# Reshaping a nanobody's interface with a LysR family regulator

The target was a LysR family transcriptional regulator from Pseudomonadota, possibly a single domain of it.

Target sequence: MLDLRRLRYFVALADELHFGRAAQRLHVAQPPLTRQIGLLEAELEFPLFQRTSRTVQLTTAGRRFLPFARAIVDDCVRAEDYARKLARGTAGS

Starting nanobody, numbered sequentially along the chain: EVQLVESGGGLVQTGDSLRLSCAASGSFLFLYNVAWFRQAPGKQRELVARVTDDGDTEYADFAKVRFTISRDTAKQTVYLQMSSLRPEDTAVYYCAVDRLYGSYWGQGTQVTVSS

Predicted complex (target, then binder):
Amino acid sequence: MLDLRRLRYFVALADELHFGRAAQRLHVAQPPLTRQIGLLEAELEFPLFQRTSRTVQLTTAGRRFLPFARAIVDDCVRAEDYARKLARGTAGS
Amino acid sequence: EVQLVESGGGLVQTGDSLRLSCAASGSFLFLYNVAWFRQAPGKQRELVARVTDDGDTEYADFAKVRFTISRDTAKQTVYLQMSSLRPEDTAVYYCAVDRLYGSYWGQGTQVTVSS
């Protein structure tokens, strides 16, 4: 089952193409970021990134998966924001 | 538009405690990963503490003993409890949050510790 934290971390790394900058943006240490990306790739059974000592790039599969990951993350954010409005009695404002 | 708001700063004496708060104003936001930074006059901004959305914490060395970061998921509020304050803790304290497409920053709250 896809995990929202792993999708958020994937999207951040795809935007930054740099583990250090993605970790800074996410306010996490780099080892947890690396681990979550690896777990997502293992779950999907294909790599999302390829990297050398100098670069991080999306794979073809990573580029194709990215729009789905963005859509899921965007919808989850909207749903969470709306749920908080409902809880405070402000839905539809 | 949503803004992060830090509160709880002020002028205190050496040895005092303060609790800083960070929350969104206006719209409702889920705060995923959150960090507190500080910047003293003439110094670079430095990490104080951070907490993930699932509660994992990390502290700068100077903060490990005296400061505690925590979150209230129901209120979507993050706190920095500062104890045994020293003049060298004088700084503007900022919260920053992961909000999916970037890091959002508050305007900061001033903490001033006098002798």
């Amino acid at each position: 089952m896809l995990d929202l934290r792993r999708l958020r971390y994937f999207v951040a790394l795809a935007d930054e193409l740099h583990f250090g900058r993605a970790a800074q943006r996410l306010h996490v240490a780099q080892p947890p970021l690396t681990r979550q990306i690896g777990l997502l790739e293992a779950e999907l059974e294909f790599p999302l990134f390829q990297r050398t000592s100098r670069t991080v790039q999306l794979t073809t599969a990573g580029r194709r998966f990215l729009p789905f990951a963005r859509a899921i993350v965007d919808d989850c954010v909207r749903a969470e924001d709306y749920a908080r409005k409902l809880a405070r009695g402000t839905a539809g404002s | 538009e949503v803004q992060l708001v830090e509160s709880g700063g002020g002028l205190v004496q050496t040895g005092d405690s303060l609790r800083l708060s960070c929350a969104a104003s206006g719209s409702f936001l889920f705060l995923y990963n959150v960090a507190w930074f500080r910047q003293a006059p003439g110094k670079q901004r430095e990490l104080v503490a951070r907490v993930t959305d699932d509660g994992d914490t990390e502290y700068a060395d100077f903060a490990k003993v005296r400061f505690t970061i925590s979150r209230d998921t129901a209120k979507q509020t993050v706190y920095l409890q500062m104890s045994s304050l020293r003049p060298e803790d004088t700084a503007v304290y900022y919260c920053a949050v992961d909000r999916l497409y970037g890091s959002y920053w508050g305007q900061g709250t001033q903490v001033t510790v006098s002798s």

All structures and effects on binding described here were computed rather than measured, and they may be mistaken.

## CDR1 and the end of CDR3

Round 1 made the replacement S27T in the binder's CDR1, where the serine had no lasting contact with the target. Predicted affinity fell sharply, and the starting design was retained. The variant could not be placed reliably on the target, so there were no contacts to explain why one added methyl group mattered so much.

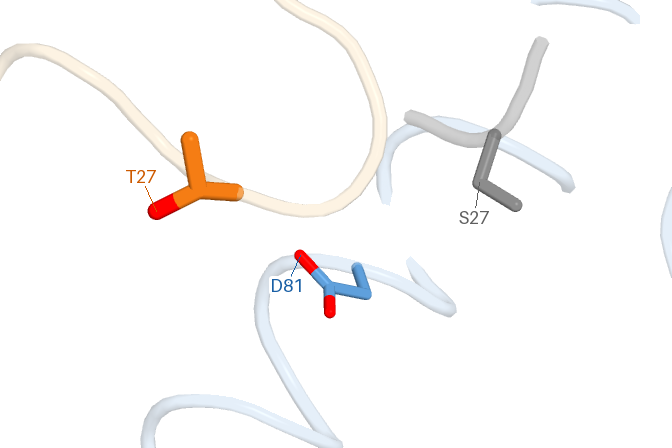
S27T overlaid on the earlier design's pose near target D81, with the old side chain in gray, the new one in orange and the target in blue. Throughout, dashed lines are the polar contacts of just the one model drawn; the description keeps to bonds found in a majority of the models.

Round 2 paired S27T with S103D in CDR3, where the serine had formed a hydrogen bond to target H27. The pair scored far below the starting design and was dropped. Again no dependable binding mode emerged. Because S27T had done the same alone, the round said little about the aspartate.

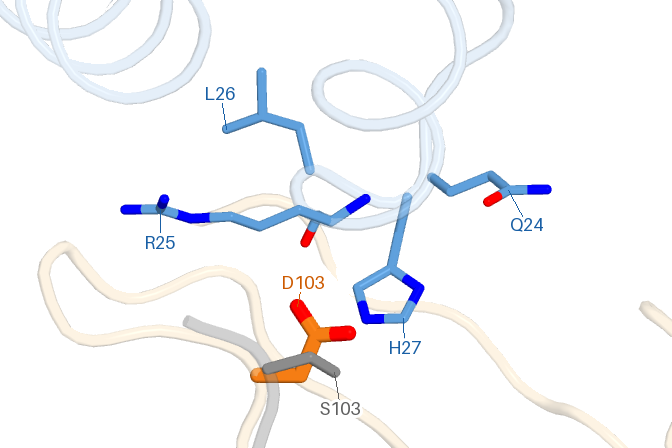
S103D beside target Q24, R25, L26 and H27.

## CDR3 and the surface from target H27 to D74

Round 3 combined D98G and L100A. Binder D98 had formed a salt bridge with target R8 and rested against target L26, while binder L100 lay against target V77. Predicted affinity rose greatly, and this became the best design so far.

G98 only grazed the target, but A100 sat against target R8 and V11 and made a backbone hydrogen bond to target R25. Elsewhere, the binder's A24 backbone bonded to target R84, and binder S27 and F28 engaged target E80. Binder F30 lost its contact with target E80, and binder R99 its salt bridge with target D81. The smaller side chains probably let CDR3 settle differently and shifted the whole nanobody, though neither replacement could be credited alone.

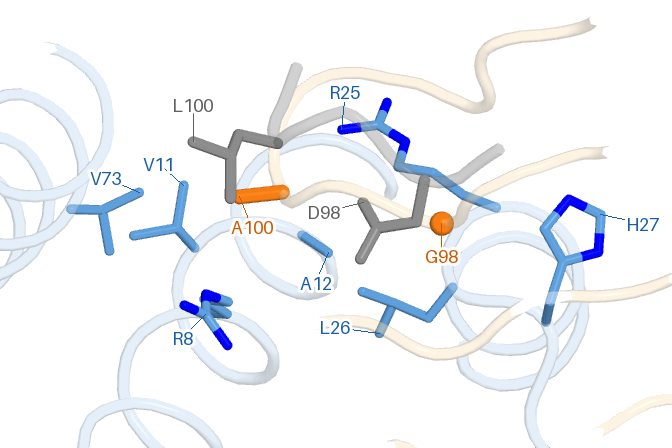
L100A and D98G among target R8, V11, R25, L26 and H27.

Round 4 introduced V97K at a position that had only brushed target H27. The replacement was predicted to be strongly deleterious and was not kept. No reliable complex was obtained. One possibility is that the valine supported the base of CDR3, a role poorly suited to a long, charged lysine.

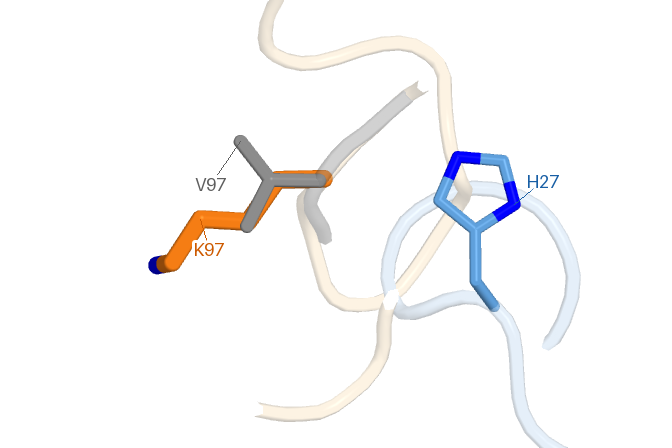
V97K overlaid on the earlier design's pose near target H27.

Round 5 tested R99Q, exchanging an arginine that lay against target V77. The variant scored below the best design so far and was set aside. Q99 made only glancing contact with target R25 and L26. Binder S103 gained a hydrogen bond to the backbone of target R25, but binder A24, S27 and L31 lost theirs to target R84, E80 and R8, respectively. In this version of the loop, the arginine may have helped maintain those distant contacts.

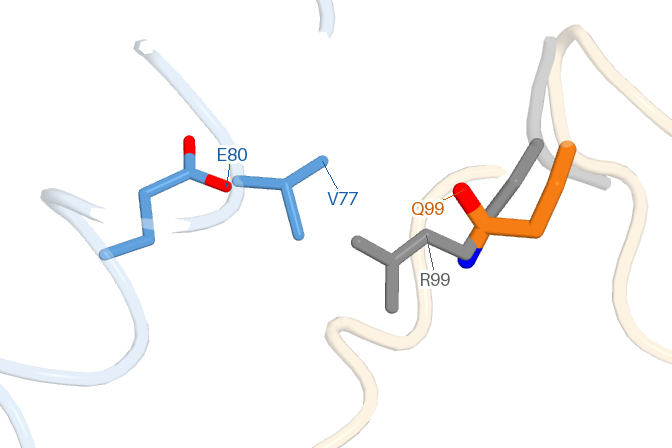
R99Q with target V77 and E80.

Round 6 brought together G26V, G98R and S103R. Binder G26 had lightly touched target E80, D81, R84 and R88, and G98 had skimmed target R25, L26 and H27. Binder S103 had leaned on target R25 and H27, hydrogen bonding to the latter. The combination was expected to reduce affinity severely and was discarded. It had no convincing placement on the target. Two new arginines near target R25 could have caused crowding and repulsion, but the three effects could not be separated.

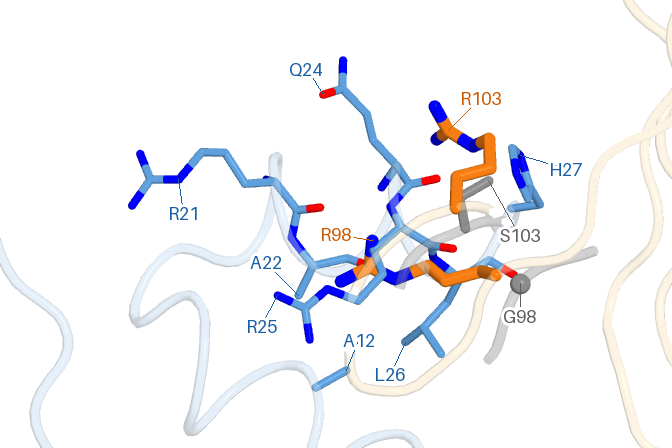
G98R and S103R overlaid on the earlier design's pose near target Q24, R25, L26 and H27.

Round 7 made the replacement G102K, where the glycine had scarcely reached target R25. It was predicted to be neutral, so the glycine stayed. The lysine was just as loosely associated with that arginine. Binder R99 regained its salt bridge with target D81, the A100 backbone bonded to target R8, and Y101 met target A12. Meanwhile, binder A24 lost its bond to target R84, and S27 and F28 let go of target E80. Gains in CDR3 seemed to offset losses around CDR1.

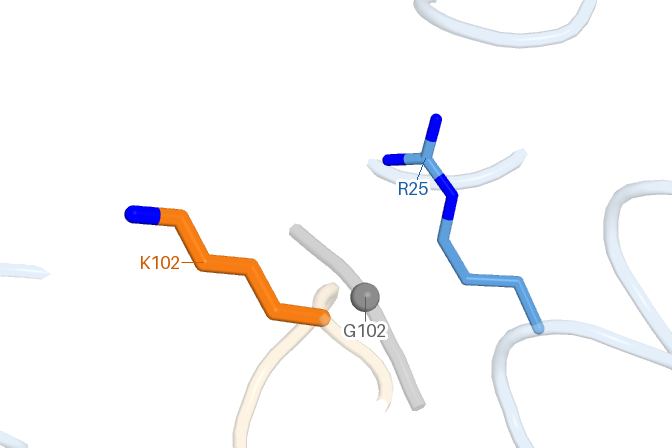
G102K next to target R25.

Round 8 combined R99Q, Y101R and S103D. Binder R99 had contacted target V77, Y101 had lain against target V11 and D74 with a hydrogen bond to the latter, and S103 had engaged target R25 and H27. Together the replacements were predicted to improve binding, and all three were carried forward.

R101 formed a salt bridge with target D74, despite lying against the like-charged target R70. D103 preserved the hydrogen bond and packing with target H27, while Q99 made little contact. The new salt bridge was a plausible source of the gain, although it was not tested separately. R99Q, unfavorable alone, was at least tolerated in this company.

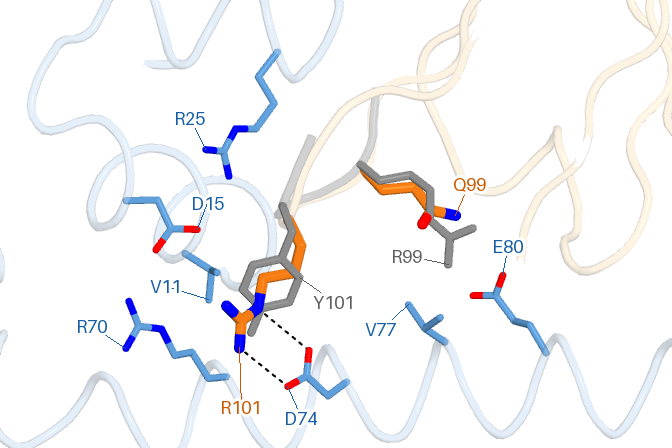
Y101R and R99Q with target V11, D15, R25, R70, D74 and V77.

Round 9 tried G102V, with the glycine still at the fringe of target R25. Predicted affinity fell, and the valine was not adopted. It too hardly touched the target. The binder's R101 backbone gained a bond to target R25, but A24 and F28 lost contacts with target R84, and S27 lost its bond to target E80. Since lysine had been tolerated earlier, size alone was an unlikely cause. Valine's branching near the backbone may have restricted the loop's shape.

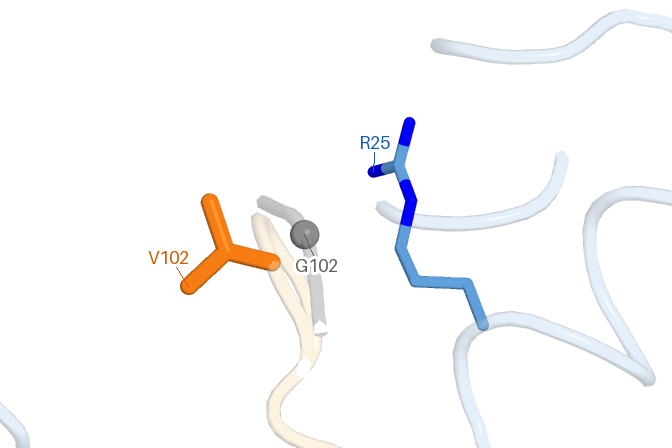
G102V next to target R25.

## CDR1 from target E80 to Y9

Round 10 applied S27T to the best design so far, in which the serine hydrogen bonded to target E80. The replacement was expected to enhance affinity and was kept. T27 retained that bond and added a backbone hydrogen bond to target R84.

The same replacement had been strongly disfavored in round 1. Position 27 had since come into steady contact with the target, and threonine's more restricted geometry may now have stabilized a useful conformation. A replacement can deserve another test once its surroundings have changed.

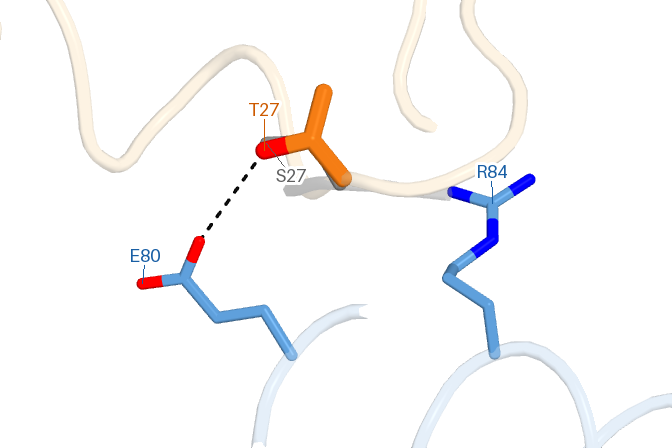
S27T with target E80 and R84.

Round 11 examined N33H. The asparagine had hydrogen bonded to target Y9 and the backbone of target L26, and had rested on target H27. The variant scored below the best design so far, so N33 remained. Histidine kept the bond to target Y9 and touched target Y9, L26, H27 and V28, but the bond to the target backbone disappeared, as did binder D54's packing against target R5. Broader contact apparently did not compensate for a small, well-placed amide.

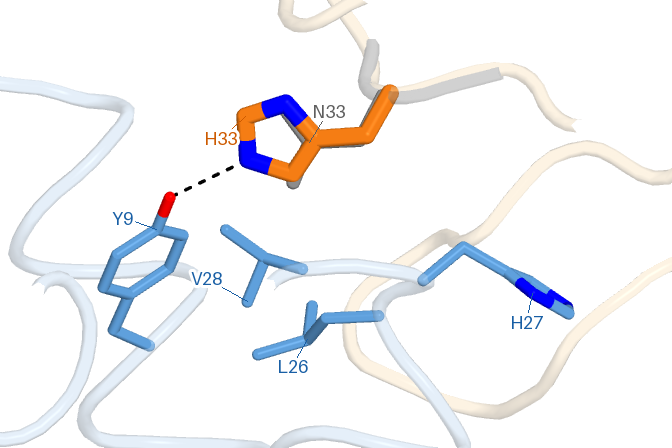
N33H among target Y9, L26, H27 and V28.

## The loops around target R8 and neighboring helices

Round 12 restored the original aspartate with G98D, where the glycine had made only faint contact with target R25, L26 and H27. This was predicted to impair binding severely, and the glycine was retained. No trustworthy pose was found, even though aspartate had paired with target R8 in the starting design. The remodelled loop probably needed the space or backbone freedom of glycine, a reading also consistent with the G98R variant in round 6.

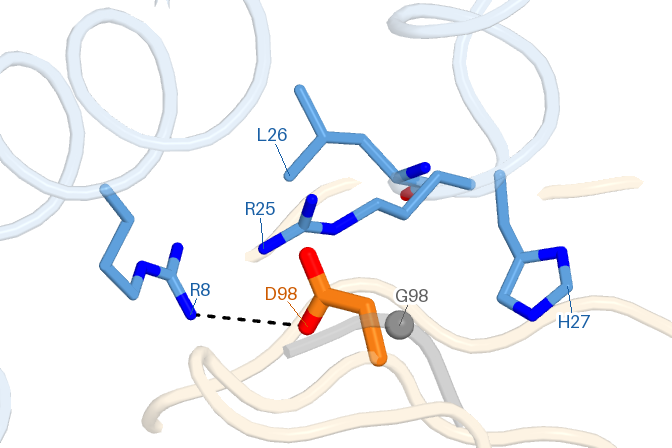
G98D with target R8, R25, L26 and H27.

Round 13 joined Y32E in CDR1 with D53Q in CDR2. The tyrosine had lain against target R8 and E80 and hydrogen bonded to the latter, while the aspartate had formed a salt bridge with target R5. Predicted affinity fell steeply, and neither replacement was kept.

E32 made a salt bridge with target R8 but also brought negative charge close to target E80. Q53 still touched target R5, without the charge pairing. Binder N33 gained contact with target V28, whereas T27 lost its bond to target E80 and D54 its packing on target R5. Repulsion and the lost salt bridge likely outweighed the new attraction. A charge that suits one target residue must also suit the residues beside it.

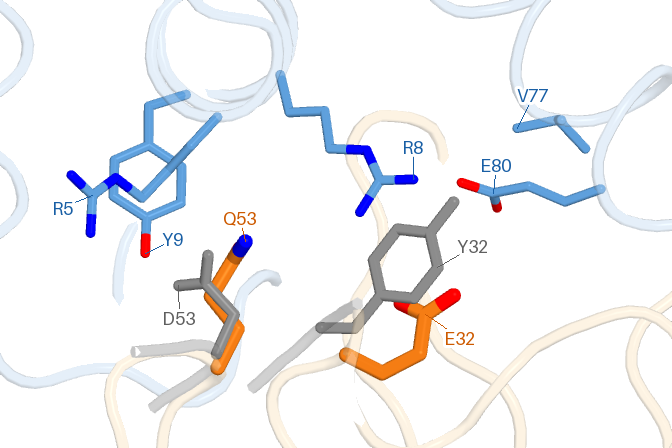
Y32E and D53Q with target R5, R8, Y9 and E80.

Round 14 comprised F28R, Y32Q and R101E. Binder F28 had covered target E80, A83 and R84, and Y32 had spanned target R8 and E80. Binder R101, still near target R70, by now formed salt bridges with both target D15 and D74. The set was predicted to be highly deleterious and was rejected.

R28 only skimmed target E80 and R84, and Q32 held target R8 but lost E80. E101 gave up the salt bridges for a faint contact with target R25, as might be expected of an acid facing other acids. The binder's T27 backbone also lost its bond to target R84. Both the missing aromatic rings and the charge reversal could have contributed.

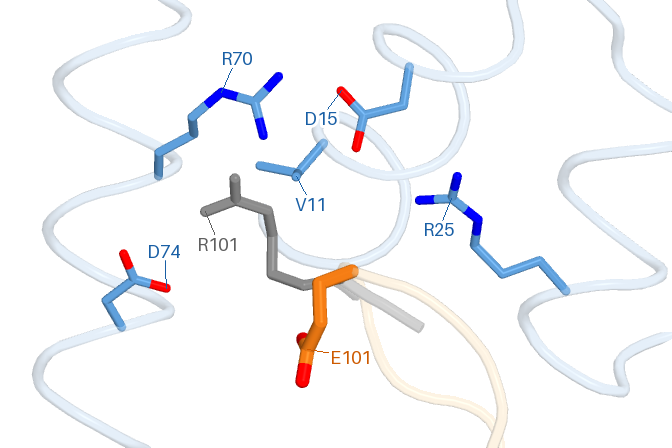
R101E with target V11, D15, R25, R70 and D74.

Round 15 paired T52F with A100R. Binder T52 had just reached target V28, while A100 had nestled against target R8 and V11, its backbone bonded to target R25. The variant scored far below the best design so far and went no further. It yielded no reliable complex. Arginine may have been too large and too positive for the space beside target R8, although the bulky phenylalanine could also have been responsible.

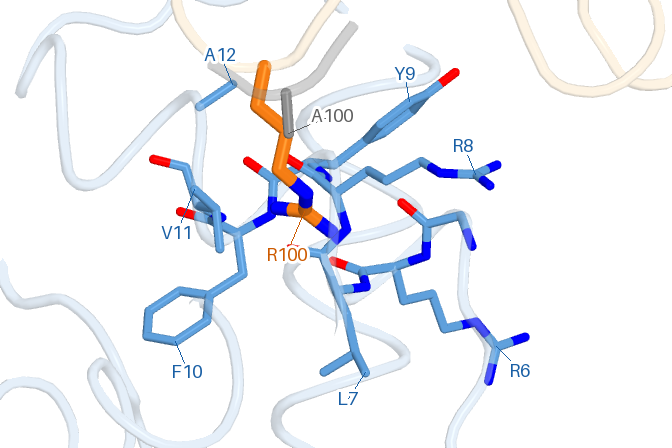
A100R overlaid on the earlier design's pose near target R8, Y9, V11 and A12.

Round 16 made the replacements Y32F, R50S and G102S. Binder Y32 had contacted target R8 and hydrogen bonded to target E80, R50 had lain along target V28 and A29, and G102 had brushed target R25. These changes were expected to reduce affinity greatly and were left behind. The binding mode was uncertain. Removing the tyrosine hydroxyl, shortening the arginine or constraining the glycine position might each have played a part.

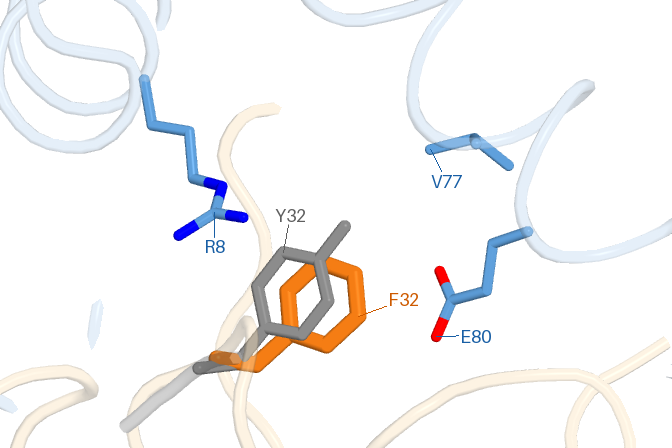
Y32F with target R8, V77 and E80.

Round 17 combined L31F, A96Y and R101Y. Binder L31 had touched target E80 and bonded through its backbone to target R8, A96 had sat against target H27, and R101 had paired with target D15 and D74. Predicted affinity fell by a large margin, leaving the best design so far unchanged. The variant could not be positioned with confidence. Tyrosine at 101 could not form the salt bridges, but earlier designs had accommodated it, so crowding from the new rings at 31 or 96 may have added to the loss.

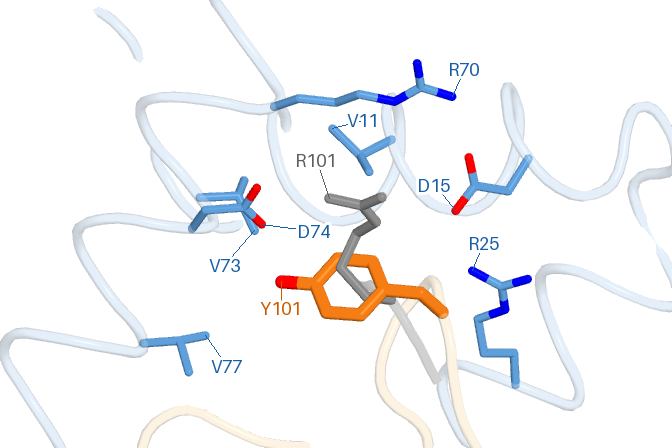
R101Y overlaid on the earlier design's pose near target V11, D15, R70 and D74.

## The whole interface

The best design overall came from round 10 and carried S27T, D98G, R99Q, L100A, Y101R and S103D. Its predicted affinity was far above that of the starting nanobody, and its interface was modelled with confidence.

Final sequence: EVQLVESGGGLVQTGDSLRLSCAASGTFLFLYNVAWFRQAPGKQRELVARVTDDGDTEYADFAKVRFTISRDTAKQTVYLQMSSLRPEDTAVYYCAVGQARGDYWGQGTQVTVSS

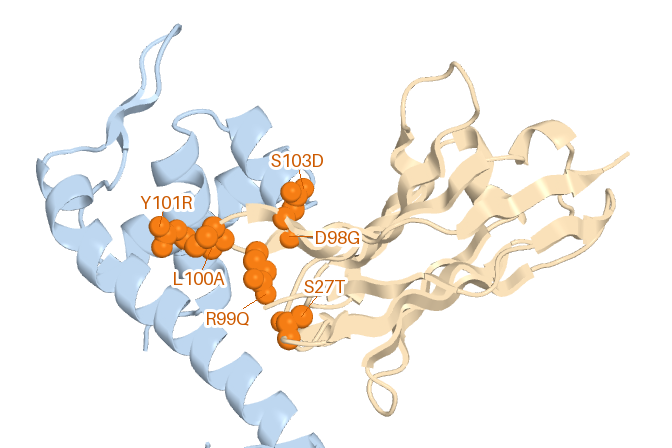
The whole final complex, with the target in pale blue, the binder in pale orange and the side chains that differ from the start as orange spheres.

In CDR3, the predictions favored small residues at binder positions 98 and 100, with the clearest evidence for glycine at 98. They also favored a design with a positive side chain at 101, reaching target D15 and D74. Target H27 was held by a hydrogen-bonding residue at binder position 103 and surrounded by binder N33, A35, F37, A96 and W105.

In CDR1, the preferred pattern was threonine at 27, once CDR3 had been remodelled, and an aromatic ring at 28, both facing target E80 and R84. Tyrosine at 32 spanned target R8 and E80, and asparagine at 33 linked target Y9 with the backbone of target L26. In CDR2, the aspartates at 53 and 54 complemented target R5, while R50 lay along target V28 and A29.

Tested singly, the binder replacements to avoid were lysine at 97, aspartate at 98 in the remodelled loop and, less severely, histidine at 33, valine at 102 and glutamine at 99 without its accompanying changes. On the less certain evidence of combined replacements, the predictions also favored keeping acids away from positions 32 and 101, keeping bulky side chains out of 96, 98 and 100, and preserving the aromatic contacts of CDR1.